# Antibody substitutions against 5-carboxymethyl-2-hydroxymuconate isomerase

Target, 5-carboxymethyl-2-hydroxymuconate isomerase from Pseudomonadota: MPHLHMEYTANLPQLDADKALLRFNHALVASGQFSEFDIKSRALKVETFRVGTGLGERGFVHVKLALLSGRSPEIKKQLSQSLLAVLQELCEWPASVELQLAVEIVDIDRESYAKLSFGH

Starting antibody Fv, numbered sequentially along each chain: VH: QVQLQQSGPRLVRPSQTLSLTCAISGDSISSSSSVWSWIRQSPSRGLEWLGRTIAAVSFSNEYAVSVKSRITVNPDTSRNQFTLQLNSVTPEDTALYYCARRRASDEVDAFDYWGQGTLVTVSS VL: QSALTQPASVSGSPGQSITISCTGTSSDIGDNDDITWYQQHPDKAPKVLLYYVSKRHSGVSSRFSGSKSGNTASLTISGLQAEDQADYHCSSEPSLTKVVFGGGTKLTVL

All structures and binding effects described here are computed, and none is measured.

## Step 1

Q: What does light-chain E93Q/V99I do to the starting design?

A: The variant ranks higher and becomes the parent sequence. Light-chain Q93 still rests against target I75 but lacks the glutamate's hydrogen bond to target Q33. Neither residue at light-chain position 99 holds a contact. Light-chain Y52 also leaves target G70, and light-chain K55 loses its salt bridge to target E111, so the contacts do not explain the gain.

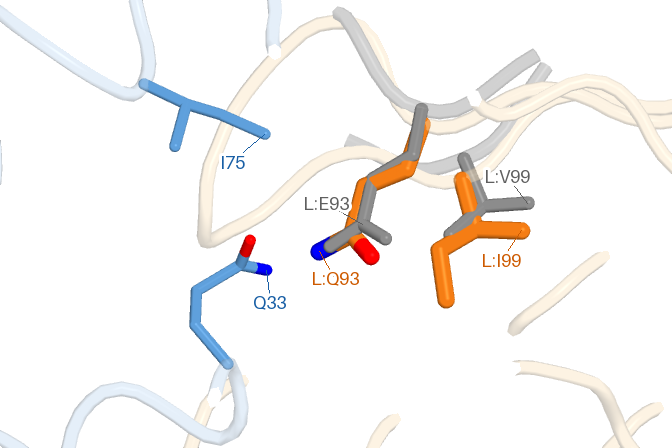
Light-chain E93Q/V99I with target Q33 and I75, showing old side chains in gray, new ones in orange and target residues in blue. Throughout, dashed lines are the polar contacts of just the one model drawn; only those that persist from model to model count as bonds in the text.

## Step 2

Q: How does heavy-chain R52Y/A104N/D106W fare?

A: It ranks far lower and is dropped. In the parent sequence, heavy-chain R52 hydrogen-bonds to the target backbone at A30 and S31, A104 pairs backbones with target S35, and D106 forms a salt bridge with target K115. The variant cannot be placed reliably, so lost charges and added bulk are only possible causes.

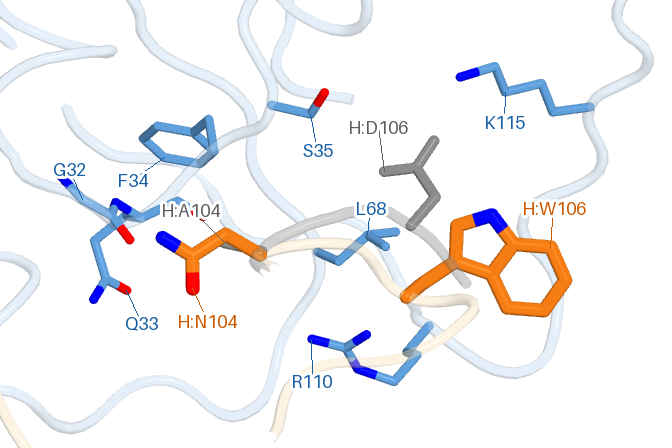
Heavy-chain A104N/D106W laid onto the parent's pose, with target G32 to S35, L68, R110 and K115.

## Step 3

Q: What comes of heavy-chain S32A/I54M/A104W with light-chain Q93Y?

A: By the model, this design is far less likely to bind, and the parent sequence stays. Heavy-chain A32 still meets target E36, M54 adds target G32, and light-chain Y93 hydrogen-bonds to target Q33. Heavy-chain W104, however, lies against target G32 and Q33 without alanine's backbone bond to target S35. That loss may outweigh the new contacts, though no substitution is tested alone.

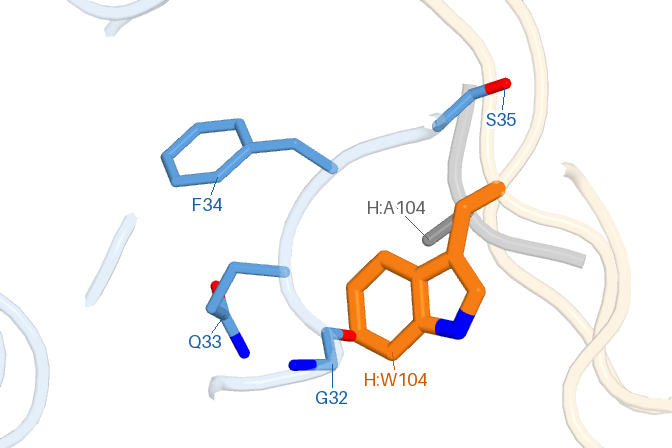
Heavy-chain A104W with target G32, Q33, F34 and S35.

## Step 4

Q: Where does heavy-chain S33N/A55Y with light-chain T97N rank?

A: It ranks higher, and all three substitutions carry forward. Heavy-chain S33 only leans on target S35, whereas N33 also hydrogen-bonds to it and to the backbone of target E36, plausibly because the amide reaches farther. Heavy-chain Y55 grazes target V29, and light-chain N97 grazes target Q78. Heavy-chain A56 takes over from V57 against target V29 and A30. Any of these changes could contribute.

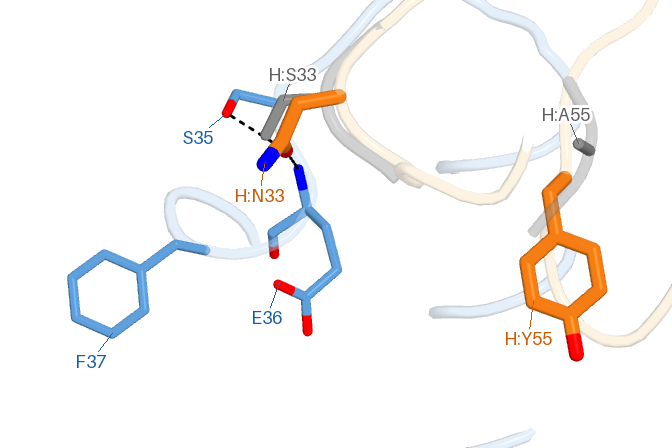
Heavy-chain S33N/A55Y with target S35, E36 and F37.

## Step 5

Q: What happens with heavy-chain D106Y and light-chain K55H?

A: The pair ranks far lower and is discarded. Heavy-chain D106 touches target M1 and pairs with target K115, while Y106 finds no lasting contact and the antibody shifts on the target. Light-chain position 55 has no stable contact before or after. This suggests that the aspartate helps hold the antibody in place, despite the like charge of target D38 nearby.

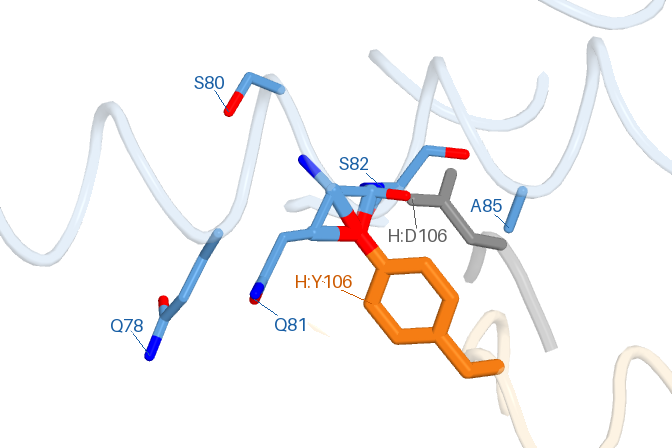
Heavy-chain D106Y, with the parent laid onto the variant's pose, beside target Q78, S80, Q81, S82 and A85.

## Step 6

Q: How does heavy-chain V57S with light-chain Q93L compare?

A: Binding is less likely, by the model, so neither is kept. Heavy-chain position 57 still touches target H26, and light-chain position 93 still touches target I75. The visible loss is elsewhere: heavy-chain R52 no longer bonds to the backbone of target S31, so the cost may be indirect.

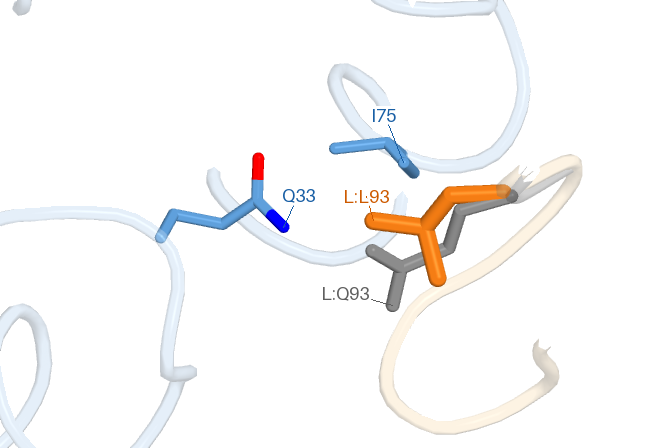
Light-chain Q93L with target Q33 and I75.

## Step 7

Q: What is the effect of heavy-chain R52T with light-chain Y52F?

A: The design ranks lower and is set aside. Heavy-chain T52 seems too short to reach the target backbone at A30 and S31, where arginine donates hydrogen bonds. Light-chain F52 stays against target R110 but, lacking the hydroxyl, no longer hydrogen-bonds to it. Either loss could account for the drop.

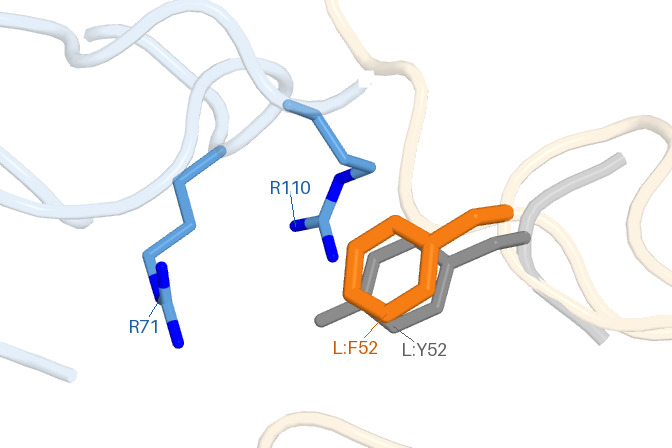
Light-chain Y52F with target R71 and R110.

## Step 8

Q: What does heavy-chain S32N/D106F do?

A: It makes binding far less likely, by the model, and the parent sequence stands. Heavy-chain S32 normally lies against target E36, and D106 pairs with target K115. The variant has no dependable modelled position, so its contacts are unknown. Phenylalanine cannot form a salt bridge, and an aromatic replacement for D106 is the common thread with steps 2 and 5.

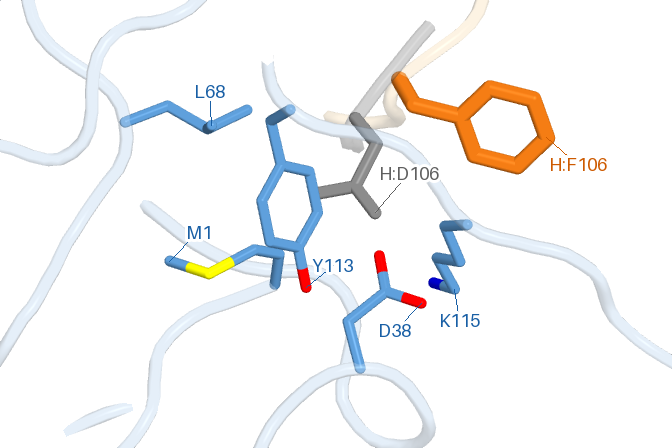
Heavy-chain D106F laid onto the parent's pose, with target M1, D38, L68, Y113 and K115.

## Step 9

Q: How does heavy-chain N33S with light-chain H57Y/N97D turn out?

A: It ranks about the same, leaving the parent sequence in place. Heavy-chain S33 still touches target S35 but gives up the hydrogen bonds to target S35 and E36. Light-chain Y57 makes no lasting contact, and D97 brushes target Q78 as asparagine does. The bonds from heavy-chain N33 therefore look dispensable, unless the other substitutions compensate.

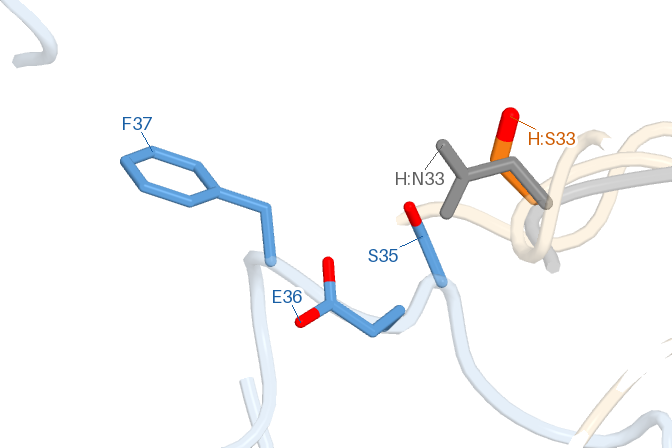
Heavy-chain N33S with target S35, E36 and F37.

## Step 10

Q: What follows from heavy-chain S32L/S60L with light-chain L96F?

A: This combination ranks lower and is not adopted. Light-chain F96 keeps leucine's contacts with target S31, Q33, I75 and Q78 and adds L79. Heavy-chain L32 stays on target E36, but L60 only skims target A30. Heavy-chain R52 loses its bond to target S31, and light-chain Q93 leaves target I75, so the larger side chains may be displacing their neighbours.

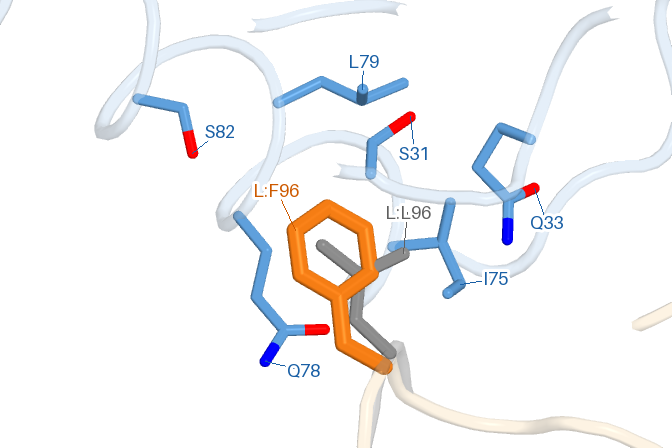
Light-chain L96F with target S31, Q33, I75, Q78, L79 and S82.

## Step 11

Q: Where does heavy-chain R52L/I54F with light-chain Y52R/L96V land?

A: It ranks far below the parent sequence, which is retained. No reliable complex emerges, so explanations rest on the old contacts. Heavy-chain L52 cannot supply arginine's hydrogen bonds, and F54 adds bulk by target V29 and A30. Light-chain R52 would put a positive charge beside target R110, and V96 may fall short of target I75 and Q78.

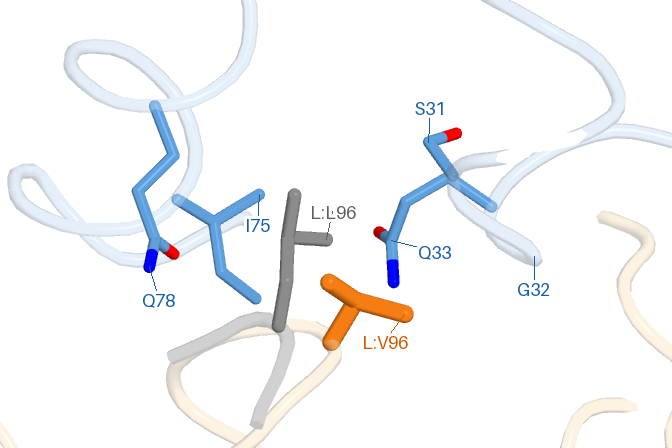
Light-chain L96V laid onto the parent's pose, with target S31, G32, Q33, I75 and Q78.

## Step 12

Q: What about heavy-chain V35I/A56L with light-chain N97T?

A: The model finds it less likely to bind, and nothing carries forward. Heavy-chain I35 meets target G32 more fully, while light-chain T97 loses a faint contact with target Q78. Heavy-chain L56 keeps target V29 but trades A30 for H26. Nearby, heavy-chain R52, I54 and V57 lose contacts with target S31, A30 and H26 respectively, as if leucine pushes the loop off this helix.

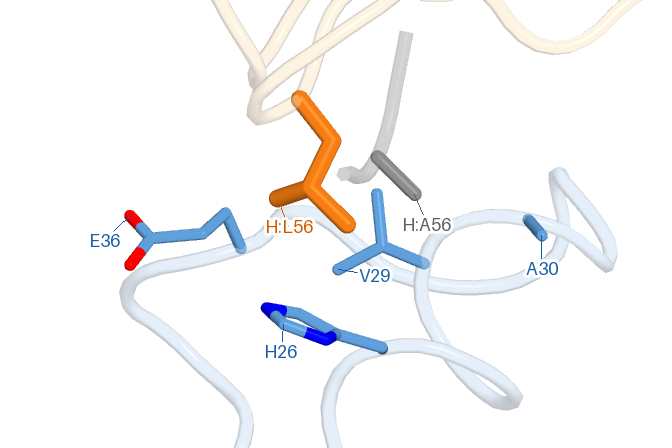
Heavy-chain A56L with target H26, V29, A30 and E36.

## Step 13

Q: How does heavy-chain S31N/V108G/D109N with light-chain D31N fare?

A: It is more likely to bind, by the model, and becomes the parent sequence. None of the substituted heavy-chain positions holds a target contact, and light-chain position 31 stays on target P73. Heavy-chain D106, however, gains a salt bridge with target R71 and a backbone hydrogen bond to target R110, while heavy-chain A104 moves from target Q33 to G32. Glycine's flexibility or the reduced negative charge may let that loop settle differently.

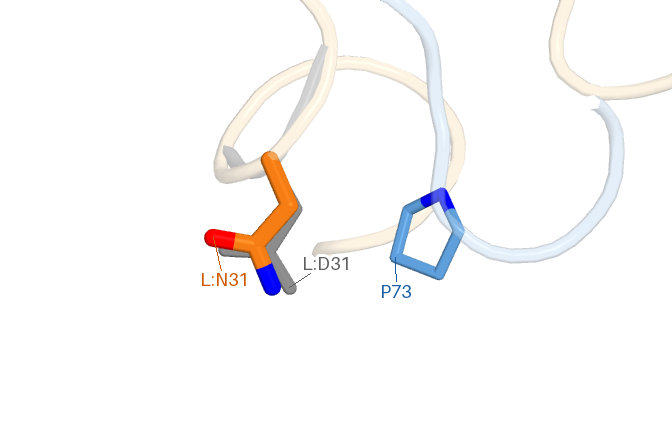
Light-chain D31N with target P73.

## Step 14

Q: What results from heavy-chain A104R with light-chain D33N/S95G?

A: The variant ranks lower and is dropped. Heavy-chain R104 adds hydrogen bonds to target G32 and Q33 but brings positive charge near target R71, whose salt bridge with heavy-chain D106 gives way to one from target K115. Light-chain N33 keeps the backbone bond to target G70, while G95 exchanges serine's packing against target E74 for glancing contacts. Repulsion and looser packing are both plausible causes.

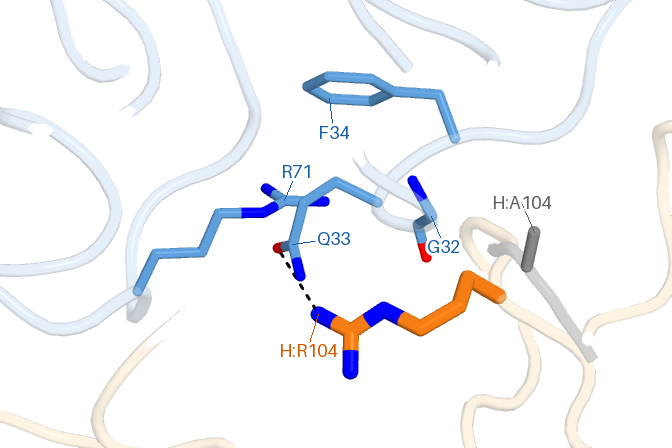
Heavy-chain A104R with target G32, Q33, F34 and R71.

## The resulting design

The best design comes from step 13 and ranks far higher than the start, with a confidently predicted interface. It carries heavy-chain S31N/S33N/A55Y/V108G/D109N and light-chain D31N/E93Q/T97N/V99I.

Its sequence: VH: QVQLQQSGPRLVRPSQTLSLTCAISGDSISNSNSVWSWIRQSPSRGLEWLGRTIYAVSFSNEYAVSVKSRITVNPDTSRNQFTLQLNSVTPEDTALYYCARRRASDEGNAFDYWGQGTLVTVSS VL: QSALTQPASVSGSPGQSITISCTGTSSDIGNNDDITWYQQHPDKAPKVLLYYVSKRHSGVSSRFSGSKSGNTASLTISGLQAEDQADYHCSSQPSLNKIVFGGGTKLTVL

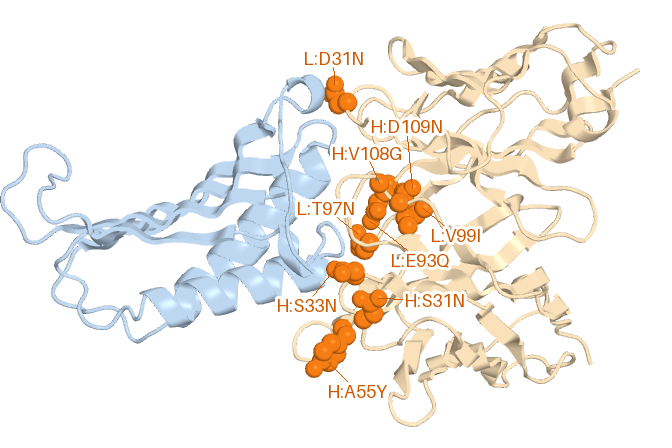
The final complex, with the target pale blue, the antibody pale orange and side chains that differ from the start as orange spheres.

## What this target wants from a binder

Because every step combines substitutions, preferences at single positions are inferences. On the heavy chain, the predictions favor arginine at 52 to bond to the target backbone at A30 and S31, and aspartate at 106 within reach of target R71 or K115. They also favor small side chains at close approaches: heavy-chain A104 pairing backbones with target S35, and heavy-chain A56, alongside I54, on the target helix around A30.

On the light chain, they favor tyrosine at 52 against target R110, leucine at 96 among target S31, Q33, I75 and Q78, and glutamine at 93. The backbones of light-chain D33 and P94 supply hydrogen bonds to target G70 and S72.

The predictions disfavor aromatics at heavy-chain 106, larger residues at heavy-chain 104, positive charge beside target R71 or R110, and bulk that gains a contact at the expense of existing hydrogen bonds. The predicted gains come from keeping the central contacts and adjusting the residues around them.